# Fitting a minibinder to a phage head-tail connector protein

A tryptophan, the largest of the amino acids, sits on a helix in the binding site of the phage gp6-like head-tail connector protein from Anaplasma. Variants of a 68-residue minibinder were ranked against this target, each compared with the best design so far. All structures and binding effects described here were computed, and none were measured.

Target sequence: MMENSVFQILRKSSSKEFPVSLEDAKLFLGINNNKEDALLRNLISISTEYAQWYIERSLMQQTWQLSYSGEVVPKKIYLPFGPLISVTSVNTTSAGDEKVAIKSNNYCIDMLRSSIELSSCLNSVRVEIVYSAGYLAPEIIPAQVRHGILHHTAISYKNRSNVDIKHMTFLKEMYLPFRELKLVL

Starting binder: HMSKPEEDLAFLINLAAQIYRELRRDVEQGKVDTGADYEPRDFFRFVLRDVFGLSEDEIEEAVREAEA

Backbone model:
Amino acid sequence: MMENSVFQILRKSSSKEFPVSLEDAKLFLGINNNKEDALLRNLISISTEYAQWYIERSLMQQTWQLSYSGEVVPKKIYLPFGPLISVTSVNTTSAGDEKVAIKSNNYCIDMLRSSIELSSCLNSVRVEIVYSAGYLAPEIIPAQVRHGILHHTAISYKNRSNVDIKHMTFLKEMYLPFRELKLVL
Amino acid sequence: HMSKPEEDLAFLINLAAQIYRELRRDVEQGKVDTGADYEPRDFFRFVLRDVFGLSEDEIEEAVREAEA
Repeated sequence: MMENSVFQILRKSSSKEFPVSLEDAKLFLGINNNKEDALLRNLISISTEYAQWYIERSLMQQTWQLSYSGEVVPKKIYLPFGPLISVTSVNTTSAGDEKVAIKSNNYCIDMLRSSIELSSCLNSVRVEIVYSAGYLAPEIIPAQVRHGILHHTAISYKNRSNVDIKHMTFLKEMYLPFRELKLVL
Repeated sequence: HMSKPEEDLAFLINLAAQIYRELRRDVEQGKVDTGADYEPRDFFRFVLRDVFGLSEDEIEEAVREAEA
């Protein structure tokens, strides 16, 4: 008996660009030299990753692989880290280990809800979905999210220690309106 | 003693671990819905691998330490 019905996500590729630039971070912090550029880039990266995970959105274009294994593959599957750009491939695996690529006319994509509906997955115990998601350019990312990343970077740089609860609460409040995009303005 | 690049990396790993622990707590408390089988540990692994370039052994050690 299979007790582990599990979704797994892998990032297959990510953008080399960030939602906020190193130059913007330096300007915000009042830094006039290049001595800590590597540290600042890493802080921007961590702050960006946190924002992405908190709001469940890819901020820069990224390619993900979502895999499900279980007794029955769900007919409808949510693709996290939207906004969805495109689905690259869908592959299923039978209990007998036969792997089958599912053609695009055998699934439906709901771009608004970032989901995929498979026409038939009878006898499949695994599915792998490769898809691209994110905003195509930094200026399309909501400004409040970009500002949150800047503040997170600056707090981390200035404190060089734990980001305290007050600052984390502030960041969450900045990001909250963008979680799950089910909220009506 | 450690060089500045080594100190910066240790700071960055510690920062990411604290963010991971906070994300895990938020998911456990129902404050963040990442899907039933979607884990904050994957955030931490992605940062360690994709941002810091750590080996799989170094990643597993850092995960073990962050969860202790």

The starting binder met the target with two helices and the loop between them, all three touching target Trp53.

## Round 1: Glutamate in place of Leu12

Binder Leu12, in the first helix, lay against target Leu39, Asn42, Leu43 and Ile46. With glutamate there, the design ranked worse. Glu12 hydrogen-bonded to Asn42 but lost Leu43, and that bond probably could not repay the cost of putting a charge among hydrophobic side chains.

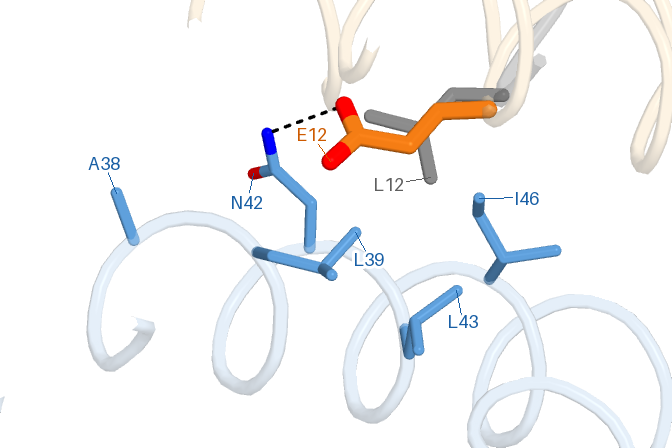
Glutamate (orange) in place of Leu12 (gray), with target Leu39, Asn42, Leu43 and Ile46 in blue. Dashes in these pictures mark polar contacts in a single prediction; the discussion ignores those that don't recur across predictions.

## Round 2: Valine in place of Leu15, alanine in place of Glu22

Along the same binder helix, Leu15 touched target Ile46, and Glu22 formed a salt bridge with target Lys172. The two mutations were predicted to destabilize the complex. Val15 only grazed the target, and Ala22 made no lasting contact. Shortening either side chain could have been responsible.

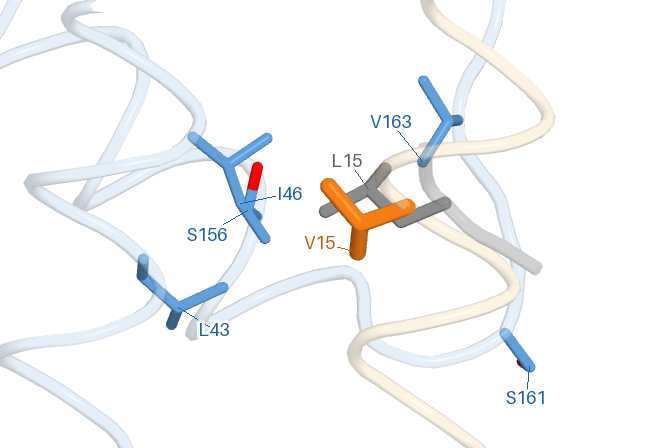
Valine in place of Leu15, near target Ile46 and Ser156.

## Round 3: Glutamates in place of Lys4 and Tyr38

Binder Lys4 formed a salt bridge with target Glu36, while Tyr38, in the binder's loop, rested on target Trp53. This variant ranked far worse. Glu4 found no steady partner, and Glu38 lay against target Glu56. The lost salt bridge, lost aromatic packing and neighboring negative charges may all have contributed.

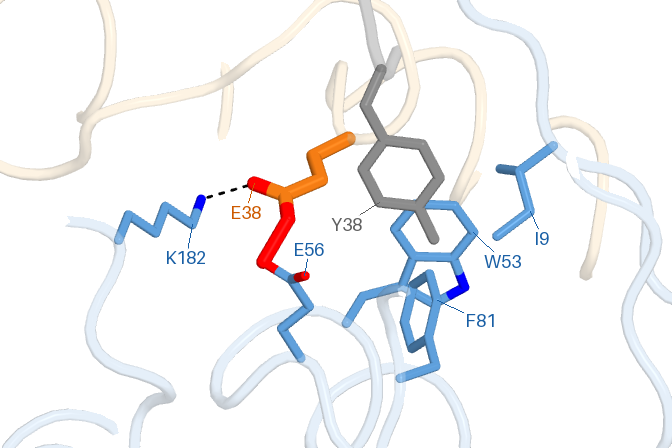
Glutamate in place of Tyr38, near target Trp53 and Glu56.

## Round 4: Tryptophan in place of Asp8, glutamine in place of Leu15

In the binder's first helix, Asp8 touched target Leu39, and Leu15 touched target Ile46. Changing both was predicted to destabilize the complex greatly. The variant could not be placed reliably on the target, so its contacts offered no explanation.

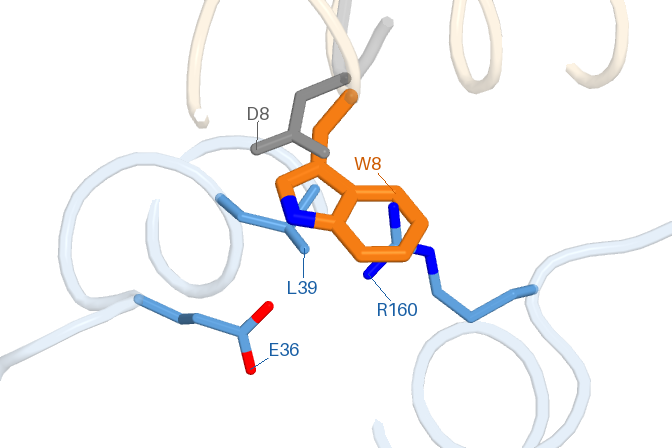
Tryptophan in place of Asp8, with the variant overlaid on the earlier pose near target Glu36, Leu39 and Arg160.

## Round 5: Isoleucine in place of Val47

Val47, in the binder's second helix, leaned on target Glu49. Isoleucine ranked better and was carried forward. It kept that contact and also reached target Ile46, suggesting that its extra carbon added useful hydrophobic packing.

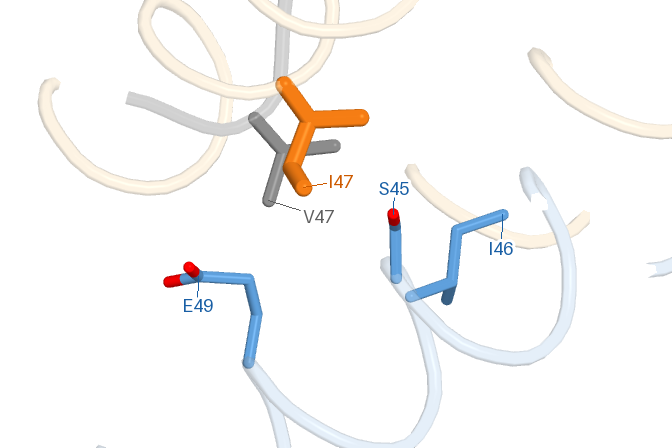
Isoleucine in place of Val47, near target Ser45, Ile46 and Glu49.

## Round 6: Glutamate in place of Asp8, tryptophan in place of Leu23

Binder Asp8 met target Leu39, and Leu23, later in the same helix, met target Tyr50 and Trp53. The double mutant ranked far worse than the best design so far. Glu8 only brushed Leu39, Trp23 lost Tyr50, and binder Lys4 lost its salt bridge. Tryptophan may have been too bulky, but neither mutation was tried alone.

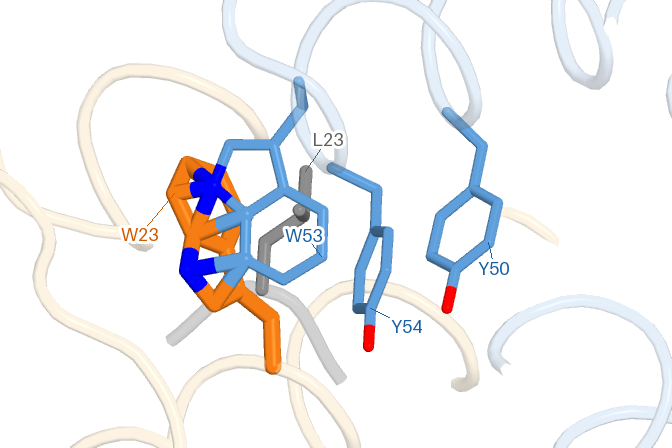
Tryptophan in place of Leu23, near target Tyr50, Trp53 and Tyr54.

## Round 7: Leucine in place of Asp37

Asp37, in the binder's loop, touched target Phe7 and shared a backbone hydrogen bond with it. Leucine was predicted to stabilize the complex, and it joined Ile47 in the best design so far. Leu37 nestled against target Phe7 and Pro80, while binder Tyr38 gained a backbone hydrogen bond to target Trp53. The nonpolar rings likely suited leucine better than a charged aspartate.

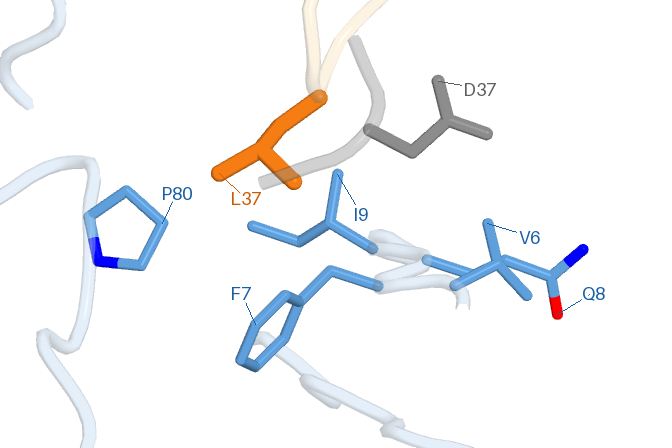
Leucine in place of Asp37, near target Phe7 and Pro80.

## Round 8: Leucine in place of Ile19

Ile19, in the binder's first helix, contacted target Tyr50. Leucine left the ranking about the same and was not kept in this round. It additionally reached target His152 and Met168, but binder Tyr38 lost hydrogen bonds to target Arg11 and Glu49. The gains and losses may have canceled.

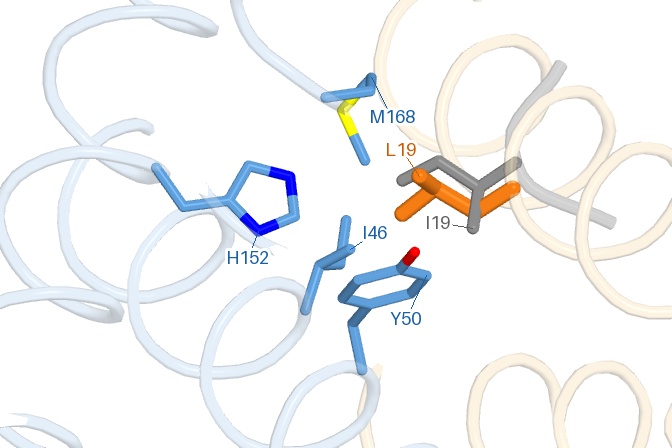
Leucine in place of Ile19, near target Tyr50, His152 and Met168.

## Round 9: Tyrosine in place of Phe43

From the second helix, binder Phe43 pressed against target Glu49 and Tyr50. The ranking hardly moved with tyrosine, so phenylalanine stayed. Tyr43 held both contacts and hydrogen-bonded to the backbone of target Ile46, perhaps just repaying the cost of taking its hydroxyl out of water.

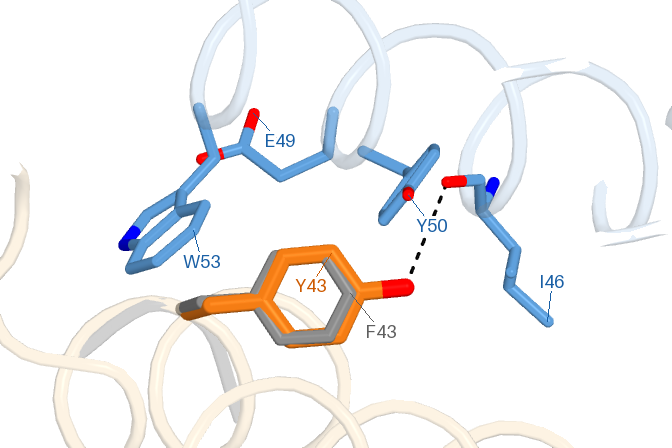
Tyrosine in place of Phe43, near target Ile46, Glu49 and Tyr50.

## Round 10: Serine in place of Thr34

Binder loop residue Thr34 touched target Trp53 and hydrogen-bonded to target Arg179. Serine ranked worse. It held neither contact, although binder Asp33 gained a salt bridge to target Lys182. Threonine's methyl group may have helped seat the loop and orient the hydroxyl.

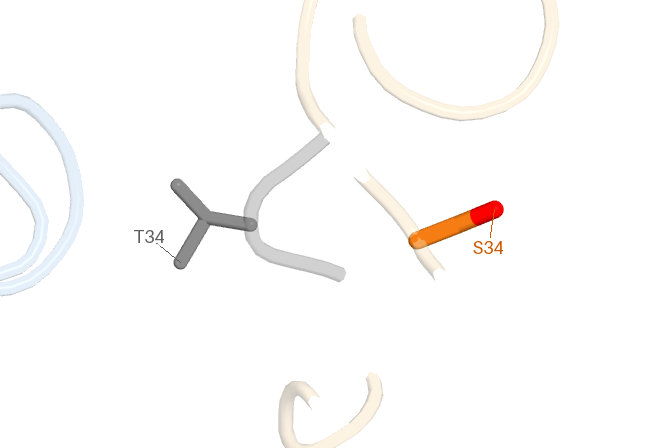
Serine in place of Thr34, with the old binder overlaid on the new pose and no target residue close enough to show.

## Round 11: Aspartate in place of Glu22

In the best design so far, binder Glu22 only skimmed target Met168. The shorter acid ranked about level and was not adopted. Asp22 formed a salt bridge with target Lys172, possibly offset by binder Asp8 coming near the like charge of target Glu36.

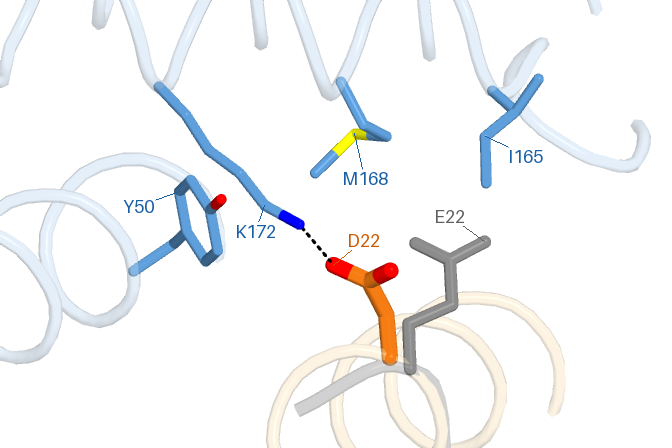
Aspartate in place of Glu22, near target Met168 and Lys172.

## Round 12: Asparagine in place of Asp33

Asp33, in the binder's loop, made a salt bridge with target Arg179. Removing its charge left predicted stability essentially unchanged, and aspartate stayed. Asn33 had no persistent target contact, suggesting that this bridge had contributed little.

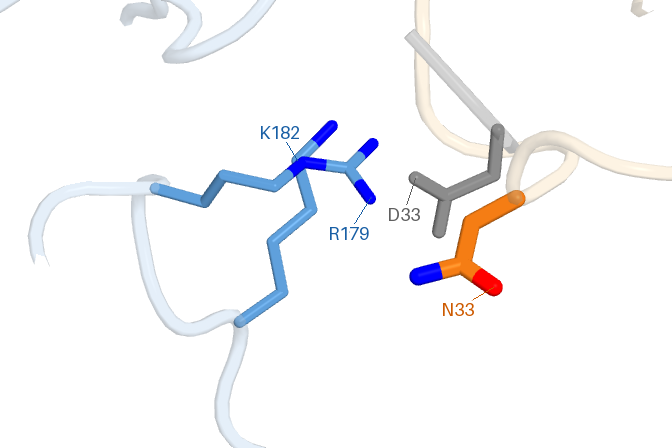
Asparagine in place of Asp33, near target Arg179 and Lys182.

## Round 13: Valine in place of Phe11

The ring of binder Phe11, in the first helix, lay against target Leu39, Leu43 and Arg160. Valine was predicted to destabilize the complex severely. It retained only Arg160, and contacts were also lost from the binder's loop and second helix. Valine was probably too short to reach the two leucines.

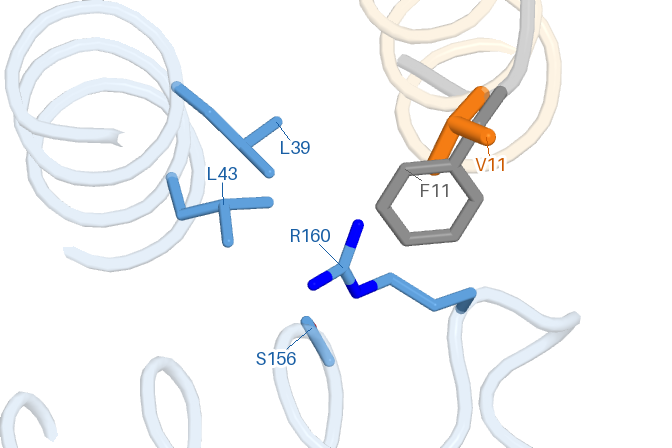
Valine in place of Phe11, near target Leu39, Leu43 and Arg160.

## Round 14: Alanine in place of Phe11

The same binder ring, bridging target Leu39, Leu43 and Arg160, was next cut back to a methyl group. This also ranked far worse. Ala11 scarcely reached target Arg160 and Ser161, and binder Lys4 and Tyr38 lost polar contacts. Both replacements pointed to a need for hydrophobic bulk here.

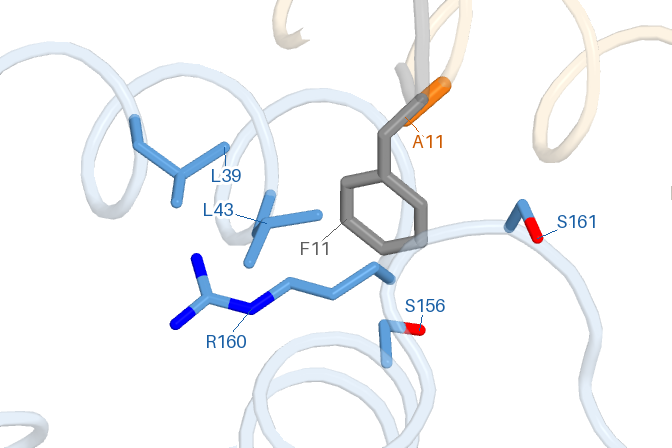
Alanine in place of Phe11, near target Leu39, Leu43, Arg160 and Ser161.

## Round 15: Leucine in place of Ile19, glycine in place of Ala36

Binder Ile19 touched target Tyr50, while Ala36, in the binder's loop, had no regular partner. Together the mutations ranked better, and both were kept. Leu19 again met target Tyr50, His152 and Met168, and Gly36 lightly touched target Phe7. Since leucine alone had made little difference, glycine probably tipped the balance, by itself or in concert with leucine. Its slight contact explained little, but a freer backbone may have let the loop settle.

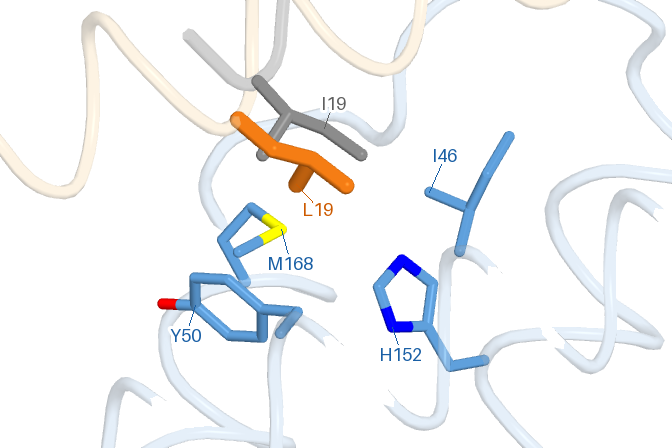
Leucine in place of Ile19 in the double mutant, near target Tyr50, His152 and Met168.

## Round 16: Methionine in place of Phe43

Binder Phe43 now contacted target Glu49, Tyr50 and Trp53. Methionine ranked much the same and was not taken up. It lost Glu49 but stayed against both aromatic residues, so a flexible hydrophobic chain could apparently stand in for the ring.

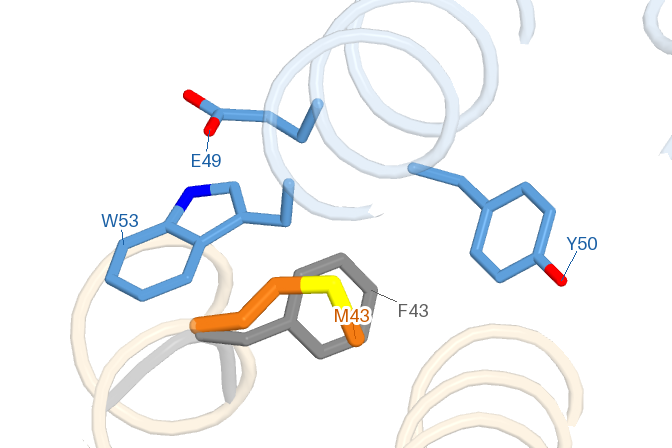
Methionine in place of Phe43, near target Glu49, Tyr50 and Trp53.

## The final design

The best design overall came from round 15 and carried Leu19, Gly36, Leu37 and Ile47. It ranked far better than the start, and its interface was predicted with confidence.

Final binder: HMSKPEEDLAFLINLAAQLYRELRRDVEQGKVDTGGLYEPRDFFRFILRDVFGLSEDEIEEAVREAEA

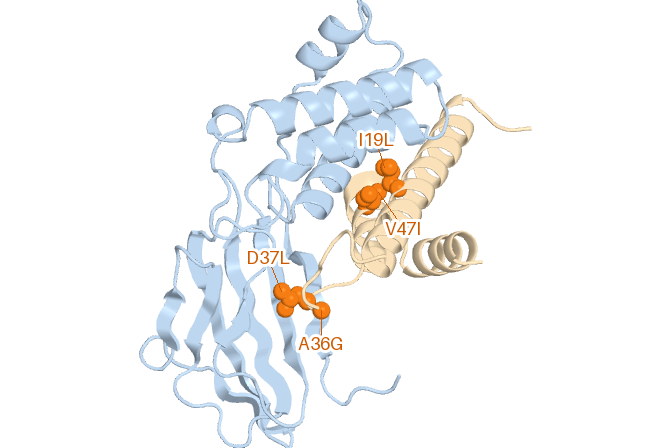
The final complex, with the target in pale blue, the binder in pale orange and side chains that differ from the start as orange spheres.

## What this target wants from a binder

Along the binder's first helix, the predictions favored large hydrophobic side chains, with Phe11 and Leu12 covering target Leu39 and Leu43, and binder Leu15 against target Ile46. On the second helix, they favored isoleucine over valine at position 47, while position 43 accepted phenylalanine, tyrosine or methionine.

In the binder's loop, they favored threonine at position 34, glycine at 36 in combination with Leu19, and leucine at 37, which finished among target Phe7, Leu66, Tyr78 and Pro80. Binder Tyr38, Phe43 and Phe46 gathered around target Trp53 as an aromatic cluster.

The predictions argued against shrinking binder Phe11 or Thr34 and against glutamate at position 12. Changes to binder Lys4, Asp8, Leu15, Leu23 and Tyr38 also warranted caution, though these were only tried in pairs. An added hydrogen bond or salt bridge did not reliably lift the ranking, and well-fitted nonpolar side chains were the surer route to better predicted binding.